User: The target is a head-tail joining protein from a viral metagenome.

Target sequence: MIGTYLVDRITHRMDKGTDKWQEPNDTVDVTRKAFIDYGEHRIQNEMGEVVVSMAKVHMRPLTVIVKDFDTRAINTICYRDKIIFDGIEHAIMRISKSRDFSVRSMDVYVT

Starting minibinder: QDEDDEEVTVTINFKLGKDKTPVKATLNFNFENGKAKKVEIKVEADGKEKTATAEVDEKDIAKALADLLQ

This is the structural model for those sequences.
């Protein structure tokens, strides 16, 4: 059911971690189905500041991680990752998990 | 409980060796009936393209990538 609404595709660019031994231009990108809800959303970021996101990206839930790992599973996401659509790299402002009846989902608010 | 057939593409861009040669590795996971048994791997470097197929297992994928990067 959720897959029926995910008509968009985004590129999830995974962060390479805090180690500086890799080149800045190295990337690991995963193509994912999503629904992009364009429009401004007033949200509170990780630092408690009220900011305006430019879009909300609705997708299948990923495991939210906060620590850097030497190896990351492709079904993980963290706030250092980027979301790419319309040829633009967007920073993540907030990740929220939700339940829509019996279907779990995830909202990613981006700049 | 996600039983949709789908293709998942992972693209890895990095620079290899002392010469910092740009490398693009593409892993295509083909799910059929919710199962992915094999992954198609493509490596592009120096204007050349190499491909391989591996089992969907971290160890087998790593070996296939290493073989293509030789």
């Amino acid at each position: 059911m959720i897959g029926t609404y995910l008509v968009d595709r985004i590129t999830h660019r995974m962060d390479k971690g805090t180690d500086k031994w890799q080149e800045p231009n190295d990337t690991v990108d995963v193509t994912r189905k999503a629904f992009i809800d364009y429009g401004e959303h007033r949200i509170q970021n990780e630092m408690g500041e009220v900011v305006v996101s430019m879009a909300k990206v609705h997708m299948r839930p990923l495991t939210v991680i906060v620590k850097d790992f030497d190896t990351r599973a492709i079904n993980t996401i963290c706030y250092r990752d980027k979301i790419i659509f319309d040829g633009i790299e967007h920073a993540i402002m907030r990740i929220s998990k939700s339940r829509d009846f019996s279907v779990r989902s995830m909202d990613v608010y981006v700049t | 409980q996600d039983e949709d057939d789908e293709e998942v593409t992972v693209t890895i861009n990095f620079k290899l060796g002392k010469d910092k040669t740009p490398v693009k590795a593409t892993l295509n996971f083909n799910f059929e009936n919710g199962k992915a048994k094999k992954v198609e791997i493509k490596v592009e470097a120096d204007g050349k393209e190499k491909t391989a197929t591996a089992e969907v297992d971290e160890k087998d994928i790593a070996k296939a990538l290493a073989d293509l990067l030789q």

All structures and binding effects here are computed predictions, not measurements.

True or false: Glu7Gln with Lys15Glu, in the binder's first strand, would favor binding.

Model: False; predicted binding is about the same, so the start remains the baseline. Position 7 loses a glancing contact with target Arg9. Position 15 goes from brushing target Asn25 and Asp26 to brushing Glu23 and Asp26, suggesting little is at stake.

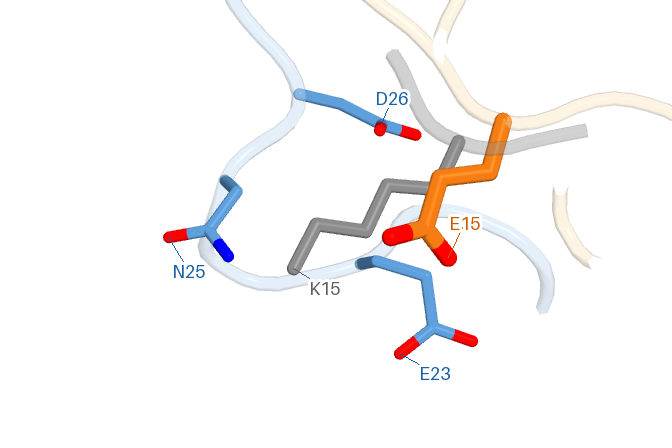
Lys15Glu, with the old side chain gray, the new one orange, and target Glu23, Asn25 and Asp26 blue. The close-ups each come from a single predicted structure, whose polar contacts are dashed; the discussion ignores those that don't recur across predictions.

User: Where does the variant with Asp4Gln and Val8Ala stand?

Model: Behind the baseline in predicted binding, and it is dropped. Loop residue Asp4 forms a salt bridge with target Arg60, while first-strand Val8 grazes target Val30 and Thr31. The variant cannot be placed reliably; lost charge or lost bulk could be responsible.

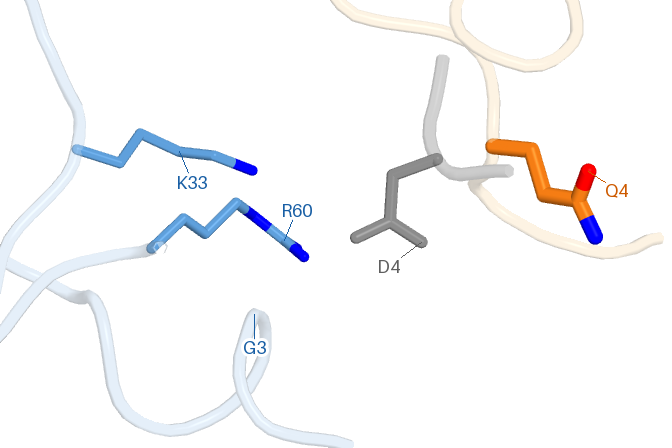
Asp4Gln overlaid on the baseline pose, with target Lys33 and Arg60.

User: Is Asp2Gly with Glu6Arg going to bind worse?

Model: No, about equally in the predictions, so the baseline stays. In the opening loop, Gly2 gains a backbone hydrogen bond to target Arg60, while first-strand position 6 loses its light touch on target Lys33.

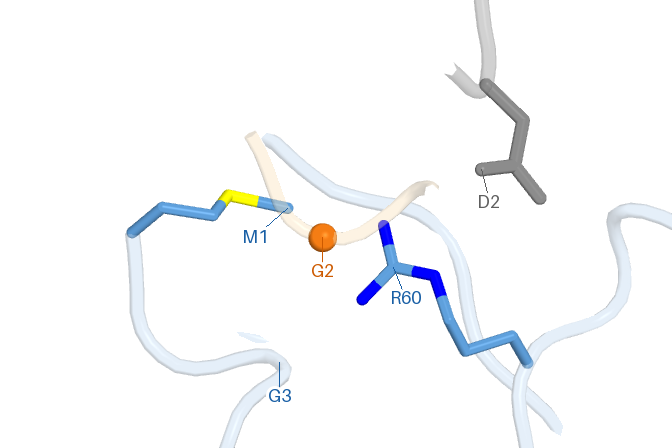
Asp2Gly near target Met1, Gly3 and Arg60, with the old binder overlaid on the new pose.

User: Tell me what Lys15Glu alone does to affinity.

Model: It leaves predicted affinity essentially unchanged and is not kept. Lys15 only skims target Asn25 and Asp26. Glu15 puts a negative charge near target Glu23, but any repulsion appears too weak to matter.

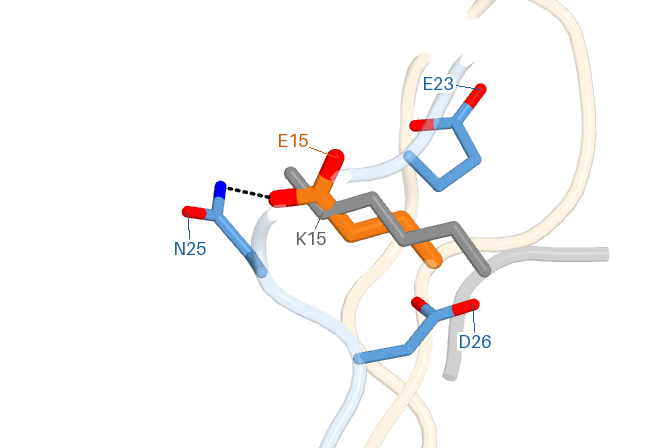
Lys15Glu beside target Glu23, Asn25 and Asp26.

User: Any binding penalty from Glu7Asp with Lys20Asn?

Model: None predicted, and no bonus either, so neither is kept. Position 7 stops grazing target Arg9, and loop position 20 loses its salt bridge with target Glu23. That bridge seems dispensable, as ion pairs often are when water competes for them.

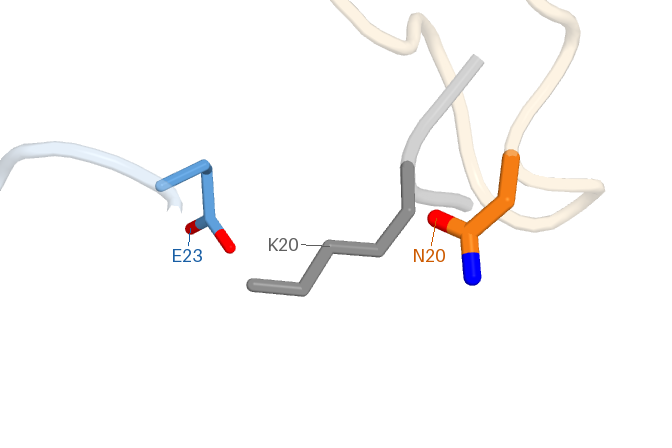
Lys20Asn beside target Glu23.

User: True or false: Glu6Lys with Val8Ile would favor binding.

Model: True in the predictions, and both enter the baseline. Lys6 gives up the faint contact with target Lys33, and Ile8 brushes only target Val30, where valine also reaches Thr31. Isoleucine suits a strand and adds nonpolar surface, but these contacts do not explain the gain.

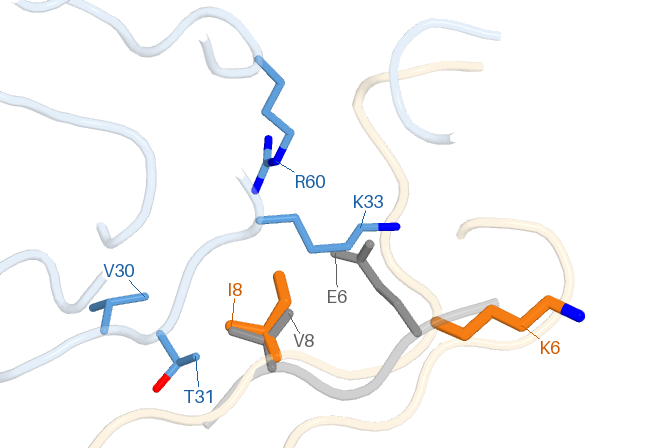
Val8Ile and Glu6Lys with target Val30, Thr31, Lys33 and Arg60.

User: Where does Val10Ala with Thr11Ile stand?

Model: Far behind in predicted binding, so the baseline holds. In the first strand, Val10 rests against target Val30 and Ile74, and Thr11 pairs backbones with target Asp29. The variant has no dependable pose. Alanine may be too small to preserve the packing, though neither change is isolated.

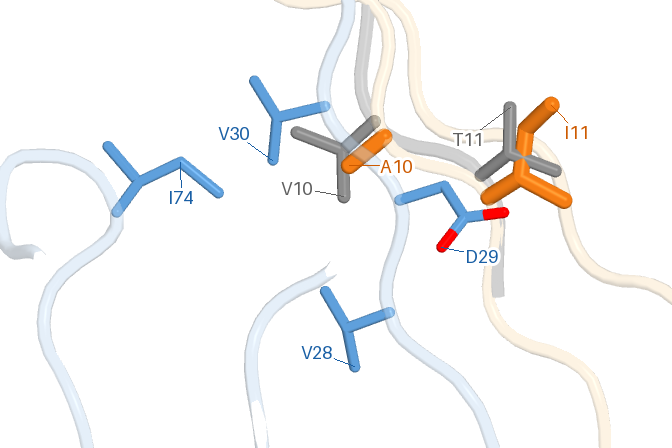
Val10Ala and Thr11Ile with target Val28, Asp29, Val30 and Ile74.

User: Is the variant with Lys6Glu, Thr11Ile and Ala66Asp going to bind worse?

Model: No, it is expected to bind better and becomes the baseline. The pose shifts, and the restored Glu6 lies against target Lys33 and hydrogen-bonds to its backbone. Helix position 66 has no stable target contact before or after. Ile11 keeps the backbone pairing with target Asp29, which points to Val10Ala as the previous variant's likely problem. No single change can claim this gain.

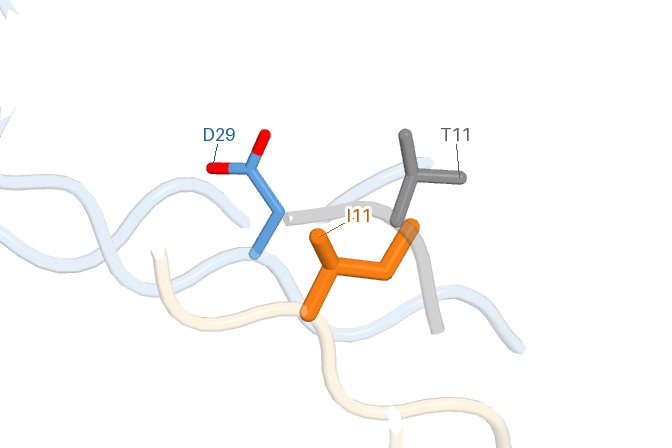
Thr11Ile beside target Asp29.

User: Tell me what Phe29Tyr with Phe31Ile does to affinity.

Model: It raises predicted affinity, and both carry forward. The two second-strand phenylalanines contact target Val64. Afterward, Ile31 has no lasting target contact, while Tyr29 hydrogen-bonds to the backbone of target Ile65. Tyrosine's hydroxyl plausibly suits a backbone group amid nonpolar side chains, though either change could contribute.

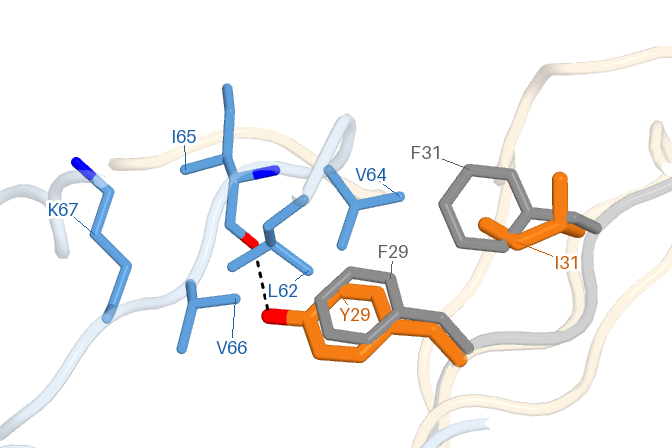
Phe29Tyr and Phe31Ile with target Val64, Ile65 and their neighbors.

User: Any binding penalty from Phe14Lys?

Model: None; it is a predicted bonus and joins the baseline. First-strand Phe14 leans on target Phe69. Lysine keeps that contact, reaches target Asp26 and forms a salt bridge with target Asp68. Its hydrocarbon stem and charged tip seem suited to a ring flanked by acids. Binder Val23 and Ala25 also close onto target Phe69, and binder Lys20 onto target Glu23.

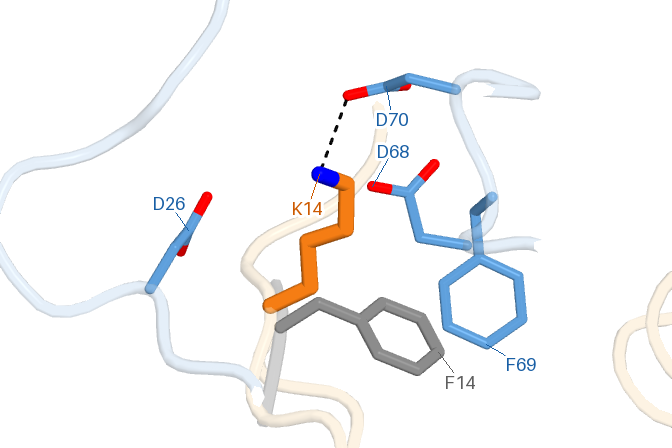
Phe14Lys among target Asp26, Asp68, Phe69 and Asp70.

User: True or false: Lys14Arg, Ala25His and Tyr29Gln together would favor binding.

Model: False; they strongly disfavor predicted binding and are discarded. In a shifted pose, Arg14 leaves target Asp68 and Phe69 for Trp21 and a salt bridge with Asp26. Gln29 merely grazes target Thr63 and Val64, losing tyrosine's packing and hydrogen bond. Second-strand position 25 loses target Phe69, as do binder Leu16 and Val23. Uncovering that ring may explain much of the drop.

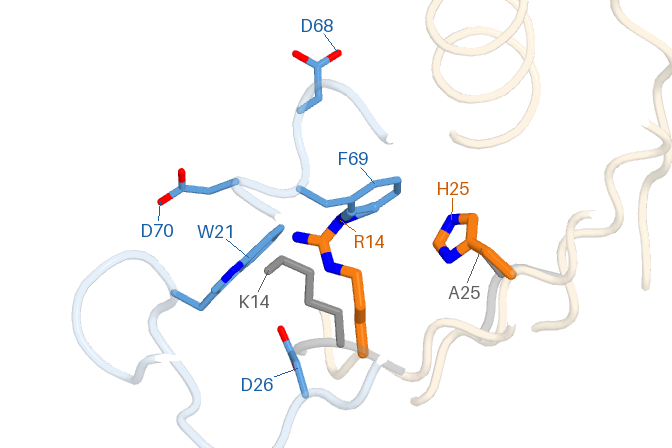
Lys14Arg and Ala25His with target Trp21, Asp26, Asp68 and Phe69.

User: Where does Glu6Trp with Leu16Lys stand?

Model: Far behind the baseline in computed binding, so neither stays. Trp6 trades target Lys33 for Arg60 and Leu62, and binder Glu7 loses its backbone hydrogen bond to target Arg9. First-strand position 16 lets go of target Phe69. Lysine may be a poor substitute for leucine's nonpolar cover, but the tryptophan could also hurt.

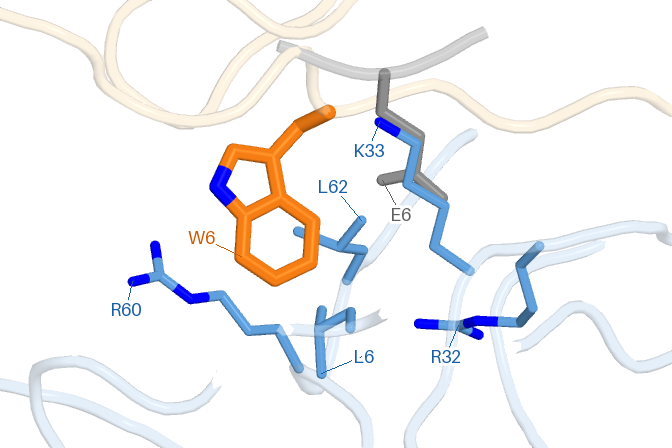
Glu6Trp with target Lys33, Arg60 and Leu62.

User: Is the variant with Glu3Ile, Asp4Ser and Val10Ala going to bind worse?

Model: Yes, far worse by prediction, and it is set aside. In the baseline, loop residue Glu3 makes a backbone hydrogen bond to target Lys33, Asp4 pairs with target Arg60, and Val10 nestles against target Val30 and Val66. No reliable pose emerges for the variant, but removing Asp4 and shrinking Val10 each accompany a loss again.

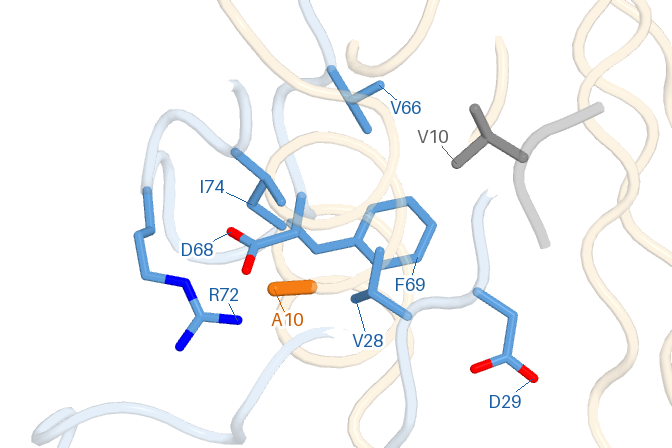
Val10Ala overlaid on the baseline pose, with target Val28, Val66 and Ile74.

User: Tell me what Glu3His with Lys14Gln does to affinity.

Model: It raises modelled affinity, giving a new baseline. His3 loses the backbone hydrogen bond and only brushes target Lys33 and Arg60. Gln14 gives up the salt bridge but fits against target Asp26, Asp68 and Phe69, hydrogen-bonding to Asp70 and the Phe69 backbone. A neutral amide thus seems to suit this acidic patch, though its effect is not isolated. Binder Val43 and Val56 gain contacts with target Phe69 and Ile65, respectively, while binder Ile12 leaves target Val28 and binder Asn13 loses a hydrogen bond to target Thr27.

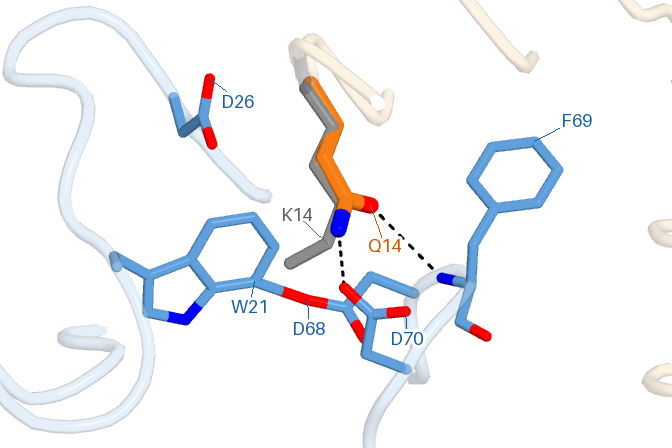
Lys14Gln among target Asp26, Asp68, Phe69 and Asp70.

User: Any binding penalty from Asp57Glu?

Model: None expected, and no bonus, so Asp57 stays. This loop position loses a marginal contact with target Ile65. Binder Val56 also leaves that residue, while binder Ile12 regains target Val28, perhaps compensating.

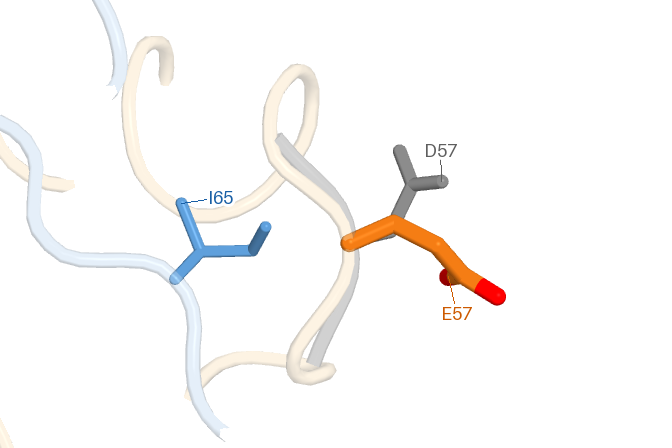
Asp57Glu beside target Ile65.

User: True or false: Val10Ala with Gln14Tyr would favor binding.

Model: False; predicted binding is far weaker, and the baseline stands. Ala10 only skims target Asp29 and Val30, losing valine's snug fit against Val30 and Val66. Tyr14 still meets target Asp26 and Phe69 but lacks glutamine's hydrogen bonds. Binder Ile12, Lys15 and Leu16 lose packing with target Asp68, Glu23 and Phe69, respectively. Both changes may contribute.

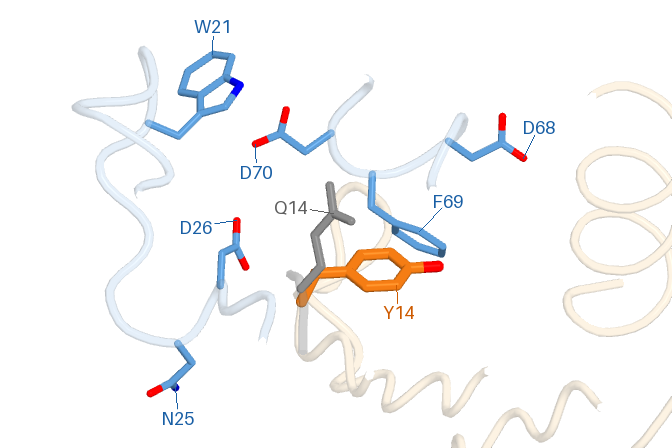
Gln14Tyr with target Asp26, Asp68, Phe69 and Asp70.

User: Which design is best overall, and what does this target want?

Model: The best carries Glu3His, Val8Ile, Thr11Ile, Phe14Gln, Phe29Tyr, Phe31Ile and Ala66Asp. It is predicted to bind far better than the start, with a confidently modelled interface.

Its sequence: QDHDDEEITVIINQKLGKDKTPVKATLNYNIENGKAKKVEIKVEADGKEKTATAEVDEKDIAKALDDLLQ

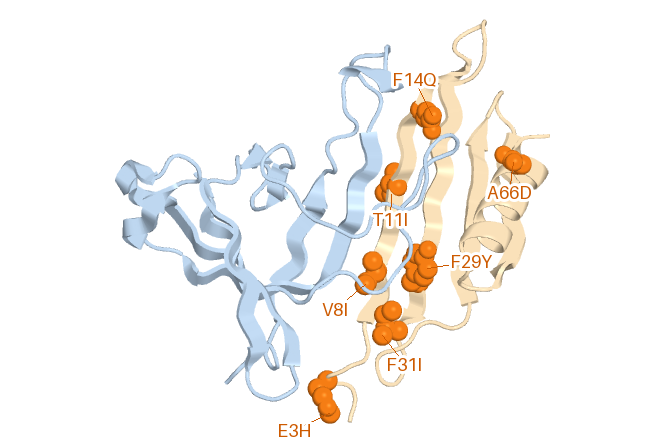
The final complex, with the target pale blue, the binder pale orange and side chains differing from the start as orange spheres.

The predictions favor a strand whose positions 9, 11 and 13 pair backbones with target Thr31, Asp29 and Thr27, with branched nonpolar side chains at 8 and 10 against target Val64, Val30 and Val66. They favor enclosing target Phe69 with nonpolar binder residues Ile12, Leu16, Val23, Ala25, Val43, Leu65 and Leu69. Binder position 14 does well with glutamine or lysine, and 29 with tyrosine reaching the backbone of target Ile65. Binder Asp4 seems worth keeping opposite target Arg60, whereas positions 7, 15, 20 and 57 tolerate the changes tried.

The predictions argue against alanine at binder position 10, aromatic rings at 14, and charged or bulky polar replacements at 16 and 25 that may uncover target Phe69, although most of that evidence comes from combined changes.